# Mutating a nanobody against a DUF3343 protein

The target is a DUF3343 domain-containing protein from Candidatus Avoscillospira: MYDYYFTFRSMTQAQRAVGVLQQAAIYAVLERTPRAISPQGCGYAVKVLRGDVYRAANALRSALVFYEKCYQFSPGGRAKEVFP

The starting binder is a 125-residue nanobody: QVQLQESGGGLVQAGGSLRLSCAASGHLSSIAMMGWFRQAPGKEREFVGAISSSNGITSYADSVKDRFTISRDNAKNTVYLEMNNLKPEDTAVYYCAAFIIIRGFGGGRGVGAYWGQGTQVTVSS

Modelled complex:
Amino acid sequence: MYDYYFTFRSMTQAQRAVGVLQQAAIYAVLERTPRAISPQGCGYAVKVLRGDVYRAANALRSALVFYEKCYQFSPGGRAKEVFP
Amino acid sequence: QVQLQESGGGLVQAGGSLRLSCAASGHLSSIAMMGWFRQAPGKEREFVGAISSSNGITSYADSVKDRFTISRDNAKNTVYLEMNNLKPEDTAVYYCAAFIIIRGFGGGRGVGAYWGQGTQVTVSS
């Protein structure tokens, strides 16, 4: 099962994203960006379930909350950029 | 701290209905969303549906859309999952969850969710 992450420059923007997603009834978890995506350990990410990735991207766009990138995270720990 | 108390699980024939309840108590002002998840044997826990505390918008997994309905009684701080036209593949432990706004993430407050203990739903053919 794949996990999906939206990345953000700041905690403030990631927290806004979680709020927007929760208002749309989308389960979202705020985490530090996984090392597979940020080897330096910088940044913040919002994880959503595989079935919610398109709804989440639409909700964020509609609320004018802009993420930097979206990643699909495979069970083996490898990340692939995706464009929902 | 938030406490969640689930009820309403049981055994039902395929095509039947059940209504699950989740009563929330404790620090309720920080709850942004409540939802239902389920876990069948040998599978990962999966999202079933959720309701936003601020505006009542609901969402559902595709597999249960049009069969399951989430509602909320704000006076009782209770969220319901009404399950209709149940199928054997709906057999699972159903969990209620409450999601709070995370603040001060690096300050030792990393908990964003509270979970109930689950209630078994078994759908026989």

The site combines a helical stretch of the target, including M11, Q15, V18, Q22 and Q23, with the loop residues A25, I26 and Y27. The target's L30, L49, D52 and R55 lie nearby. The nanobody meets this surface with its three binding loops, CDR1 to CDR3, and two framework phenylalanines. Numbering runs sequentially along each chain, without an antibody scheme.

All structures and binding outcomes here are computed, not measured.

1. Do S to P at position 54 and G to D at position 104 raise affinity, lower it or leave it alone? They lower predicted affinity sharply. S54 in CDR2 only grazes the target's Q23, as G104 in CDR3 does its Q15, yet the variant has no reliable bound structure. Both mutations restrict the backbone, which may disturb the loops.

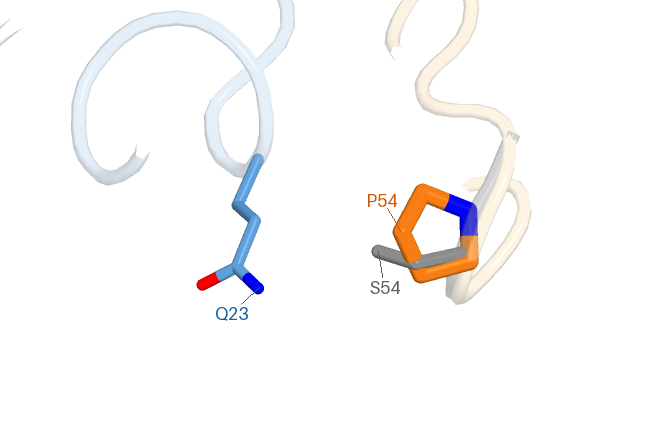
S to P at position 54 near the target's Q23, overlaid on the earlier pose, with the old side chain gray, the new one orange and target residues blue. The close-ups each come from a single predicted structure, whose polar contacts are dashed; the text goes by what most predictions agree on, which may be fewer bonds.

2. What do S to L at position 54 and R to L at position 103 mean for target engagement? Much weaker engagement is predicted. The original residues brush the target's Q23 and Q15, respectively, and such light contacts do not explain why the variant cannot be placed with confidence.

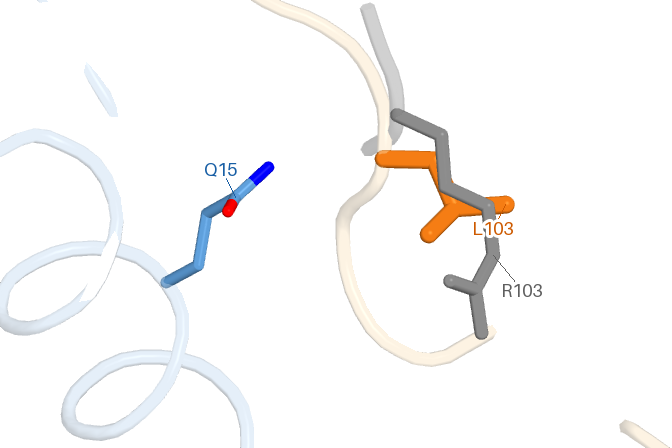
R to L at position 103, beside the target's Q15.

3. Would A to Q at position 32 with R to S at position 103 hurt the binder's grip? No, the predicted grip improves, and this becomes the running best. Q32 in CDR1 rests against the target's Q22, as alanine does, while S103 gives up a faint contact with the target's Q15. Glutamine may suit its polar neighbour, or shedding a large charged side chain may help; the effects cannot be separated.

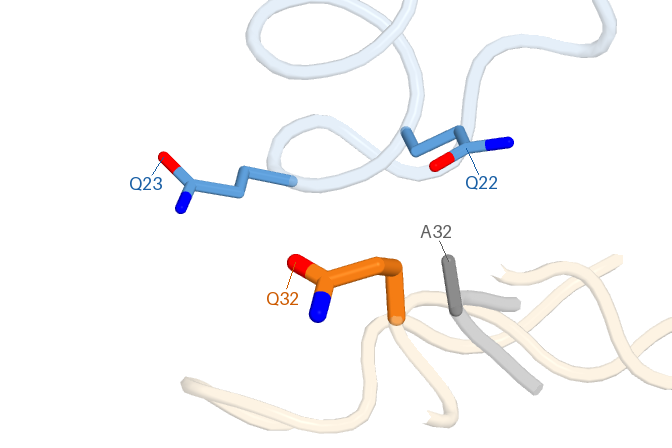
A to Q at position 32, with the target's Q22 and Q23.

4. Is binding worse or better with S to L at position 54 and F to W at position 99? Far worse, by prediction. F99 in CDR3 lies against the target's Y27, and the variant finds no convincing fit. Tryptophan may be too large for that aromatic pairing, though leucine at 54 also features in step 2.

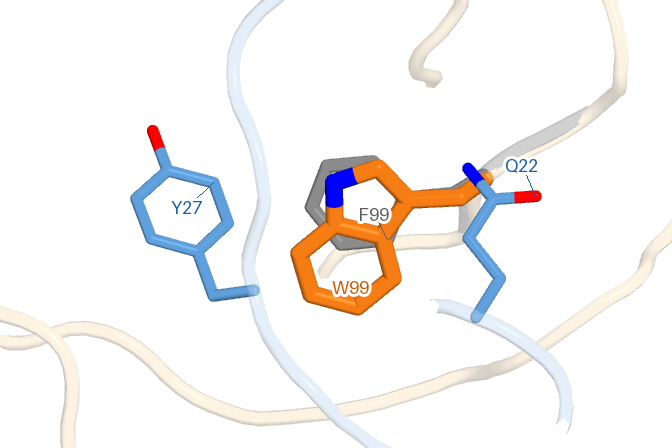
F to W at position 99, overlaid on the earlier pose, with the target's Q22 and Y27.

5. Might S to Q at position 52 with G to E at position 108 bind more poorly? Yes, much poorer binding is expected. In the running best, S52 sits against the target's Q23 and hydrogen bonds to its backbone, while G108 skims the target's M11. No dependable pose emerges, perhaps because glutamine needs more room than position 52 offers.

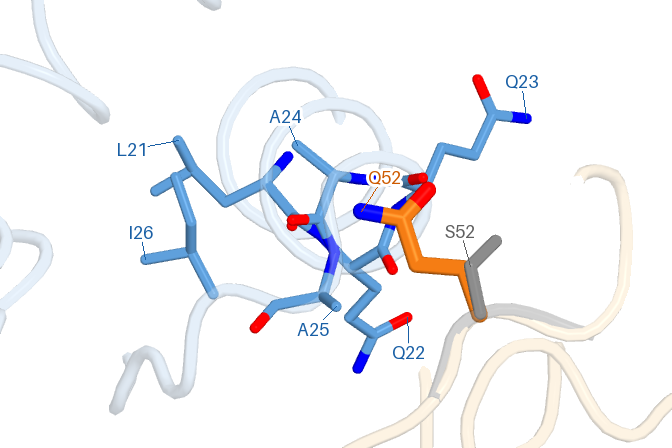
S to Q at position 52, overlaid on the earlier pose, with target residues L21 through I26.

6. Are S to V at position 52 and G to H at position 108 affinity-enhancing, reducing or neutral? Strongly reducing, as modelled. The same contacts with the target's Q23 and M11 are at stake, and placement is again uncertain. Branched valine could crowd the target, but this step and the previous one also both remove a flexible glycine.

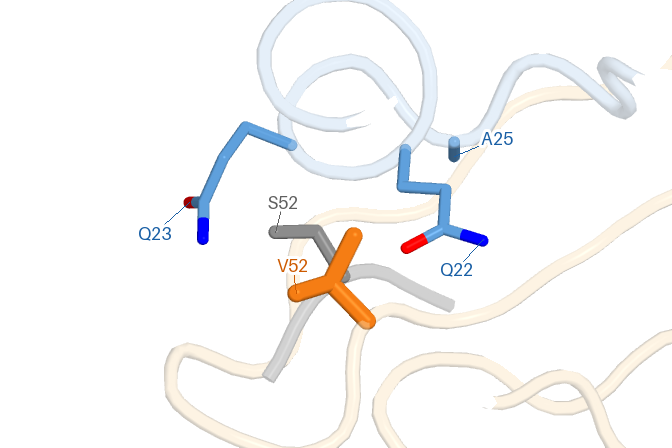
S to V at position 52, with the target's Q22, Q23 and A25.

7. How does engagement respond to N to Y at position 55 and I to F at position 101? It is predicted to weaken greatly. N55 hydrogen bonds to the backbone of the target's Q23, and I101 lies over its G19. The variant has no trustworthy pose, suggesting that one or both rings fit badly so near the helix.

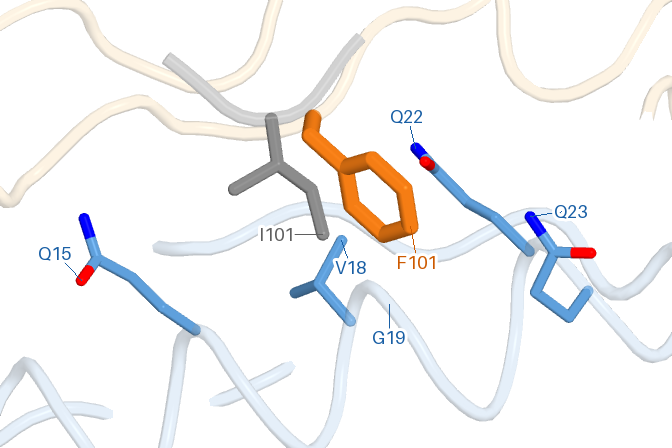
I to F at position 101, with the target's Q15, V18, G19, Q22 and Q23.

8. Would A to S at position 50 and G to S at position 110 loosen the grip? Yes, the modelled grip is far weaker. A50 nestles against the target's A25, and G110 lightly meets its Q15 and L30; the variant's position is unclear. A hydroxyl may be unwelcome in the nonpolar alanine contact, or CDR3 may need the glycine.

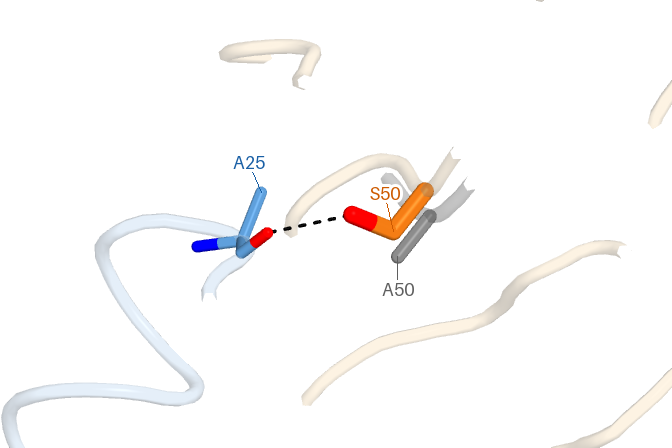
A to S at position 50, beside the target's A25.

9. Is binding better or worse with M to S at position 33 and S to N at position 52? Predicted binding is much worse. M33 in CDR1 spans the target's Q22, A25 and I26, and S52 holds its Q23. No reliable complex results. Serine probably cannot fill methionine's space, and asparagine may add crowding.

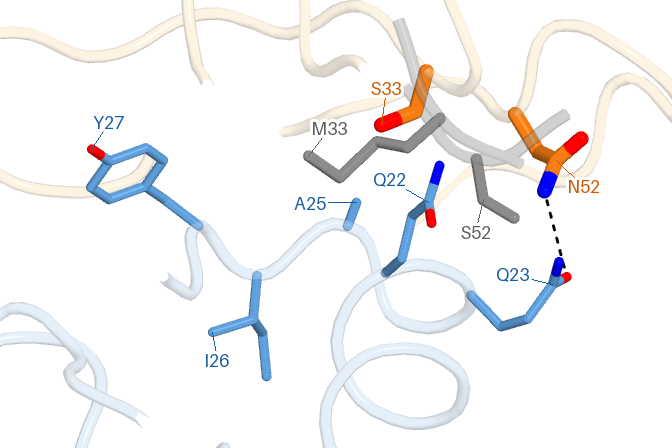
M to S at position 33 and S to N at position 52, with the target's Q22, Q23, A25, I26 and Y27.

10. Might F to L at position 99 with V to I at position 111 weaken binding? Yes, a large loss is expected. F99 and V111 lean on the target's Y27 and V18, respectively, and the variant cannot be placed securely. Both replacements are hydrophobic, so shape seems to matter beyond greasiness.

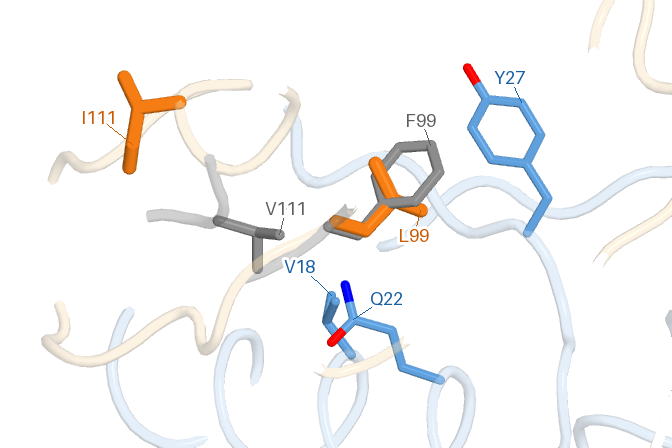
F to L at position 99 and V to I at position 111, overlaid on the earlier pose, with the target's V18, Q22 and Y27.

11. Do I to L at position 57 and F to Y at position 99 enhance, reduce or preserve affinity? They greatly reduce computed affinity. I57 grazes the target's Q23, A24 and A25, while F99 meets its Y27. As with the other replacements of F99, no credible pose remains, although each comes with a second mutation that could be responsible.

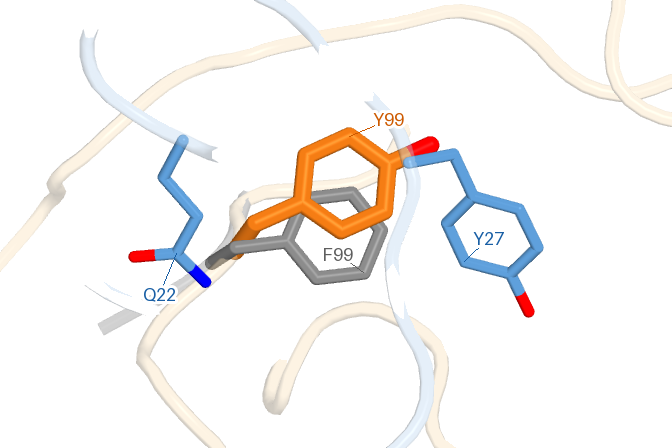
F to Y at position 99, overlaid on the earlier pose, with the target's Q22 and Y27.

12. What does V to P at position 111 do to engagement? Essentially no change is predicted, and the running best keeps valine. Proline loses the contact with the target's V18 and makes no steady substitute, so that contact appears dispensable.

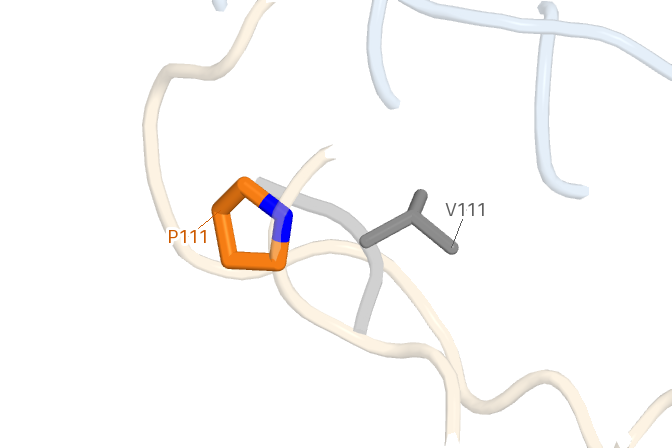
V to P at position 111, with the old binder overlaid on the new pose.

13. Would M to A at position 33 hurt the grip? Yes, it is predicted to weaken binding severely. Alanine's methyl group is unlikely to reach across the target's Q22, A25 and I26 as methionine does, and the variant has no dependable fit. This single mutation ties the loss directly to position 33.

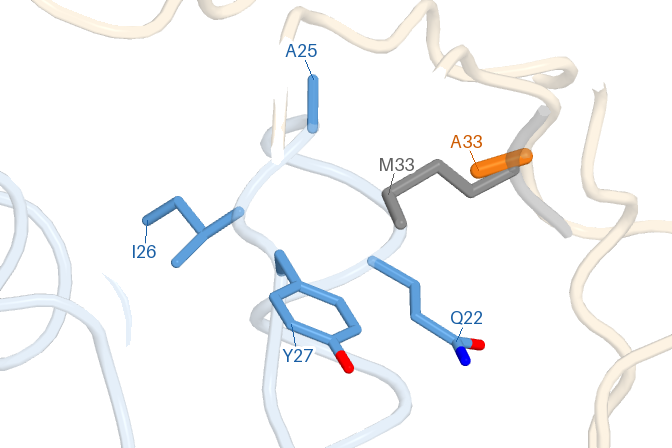
M to A at position 33, overlaid on the earlier pose, with the target's Q22, A25, I26 and Y27.

14. Is binding worse or better with T to F at position 58? Far worse, as computed. Either side chain only skims the target's A25, but the binder's A50 loses its own contact with A25. The bulky ring may shift how CDR2 sits.

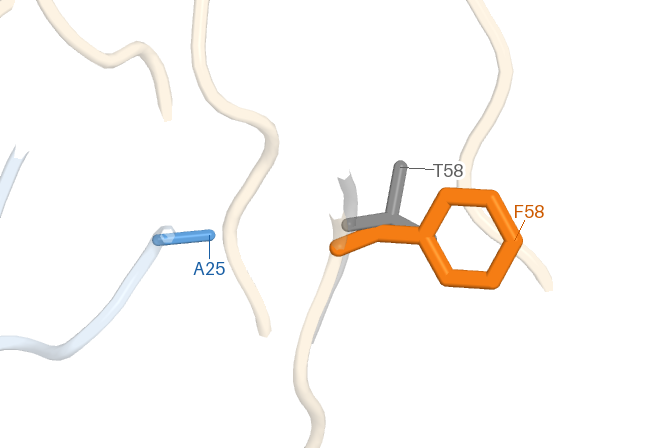
T to F at position 58, beside the target's A25.

15. Might S to A at position 52 with I to L at position 101 bind more poorly? No, better binding is expected, and both mutations join the running best. A52 stays against the target's Q23 without serine's hydrogen bond. L101 trades isoleucine's packing at the target's G19 for light touches on Q15, V18, G19 and Q22. Small size may matter more than the bond at 52, though neither mutation can take sole credit.

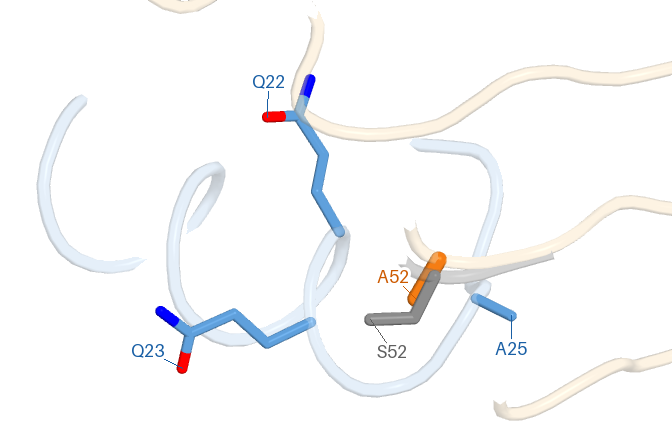
S to A at position 52, with the target's Q22, Q23 and A25.

16. Is S to N at position 59 affinity-enhancing, reducing or neutral? It enhances predicted affinity and is carried forward. Asparagine keeps serine's packing and backbone hydrogen bond at the target's A25. It also hydrogen bonds to the target's D52 and R55 and rests against R55. The longer side chain ends in an amide that both donates and accepts hydrogen bonds, which plausibly suits this oppositely charged pair.

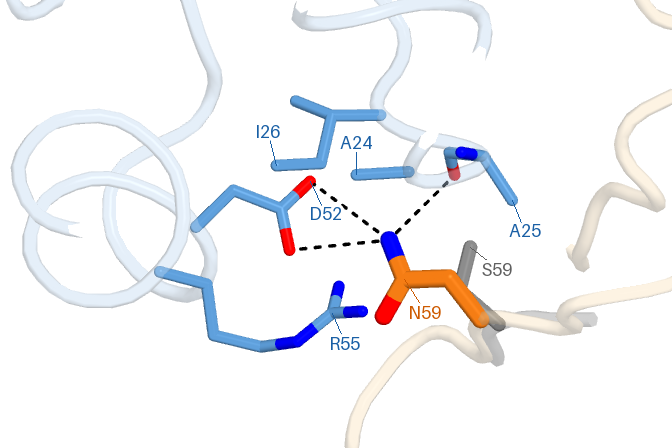
S to N at position 59, with the target's A24, A25, I26, D52 and R55.

17. What follows for engagement from V to W at position 111? Weaker engagement is predicted, so valine stays. Tryptophan leaves the target's V18 and merely brushes its L30. Since proline loses V18 without penalty, bulk is the likelier problem.

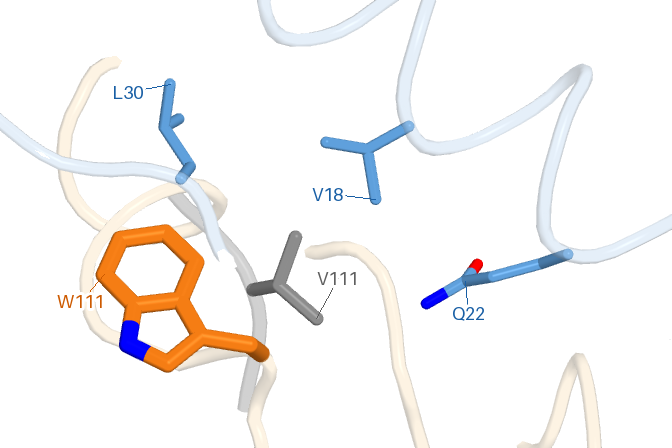
V to W at position 111, with the target's V18, Q22 and L30.

18. Would R to F at position 109 hurt the grip? No, predicted binding holds about steady, and the mutation is not kept. Arginine grazes the target's L30, whereas F109 lies against the target's Q15 and hydrogen bonds to it through the binder's backbone. Meanwhile the binder's V111 loses the target's V18. The new contacts bring no clear net gain.

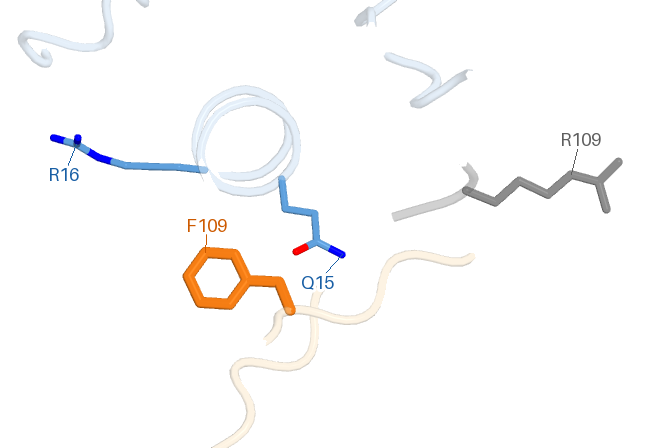
R to F at position 109, with the target's Q15 and R16 and the old binder overlaid on the new pose.

The best design overall carries Q32, A52, N59, L101 and S103, from steps 3, 15 and 16. It has a confidently modelled interface and is predicted to bind far better than the start.

Its sequence is: QVQLQESGGGLVQAGGSLRLSCAASGHLSSIQMMGWFRQAPGKEREFVGAIASSNGITNYADSVKDRFTISRDNAKNTVYLEMNNLKPEDTAVYYCAAFILISGFGGGRGVGAYWGQGTQVTVSS

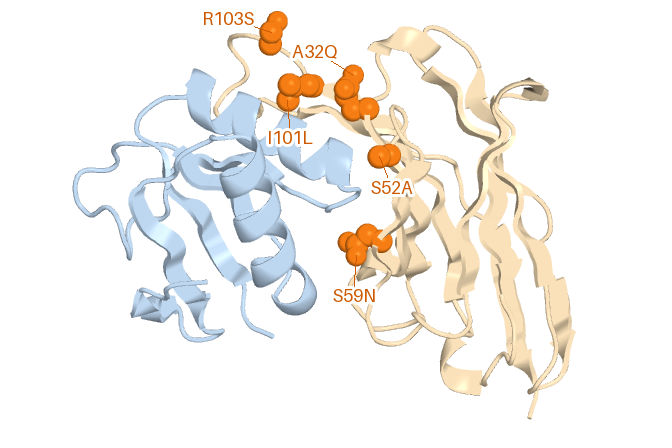
The final complex, with the target pale blue, the binder pale orange and side chains that differ from the start as orange spheres.

The predictions favor a binder that covers the target's Q22 to Y27 with closely fitting, mostly nonpolar side chains. The long methionine at 33 has the clearest support. The binder's F37, F47 and F99 gather around the target's Y27, though the first two are untested, and its small A50 meets the target's A25. In the final model, the binder's I57 and L101 rest on the target's A24 and V18, respectively.

Around that core, the predictions favor amides. N59 links the target's A25 backbone to D52 and R55, and is the only gain traced to a single mutation. With less certain contributions, N55 bonds to the target's Q23 backbone and Q32 meets its Q22. Position 52 appears to need a small side chain.

The predictions argue against shortening M33 or putting large aromatics at 58 and 111. On the weaker evidence of paired mutations, they also discourage enlarging 52 or replacing S54, F99 and the CDR3 glycines at 104, 108 and 110.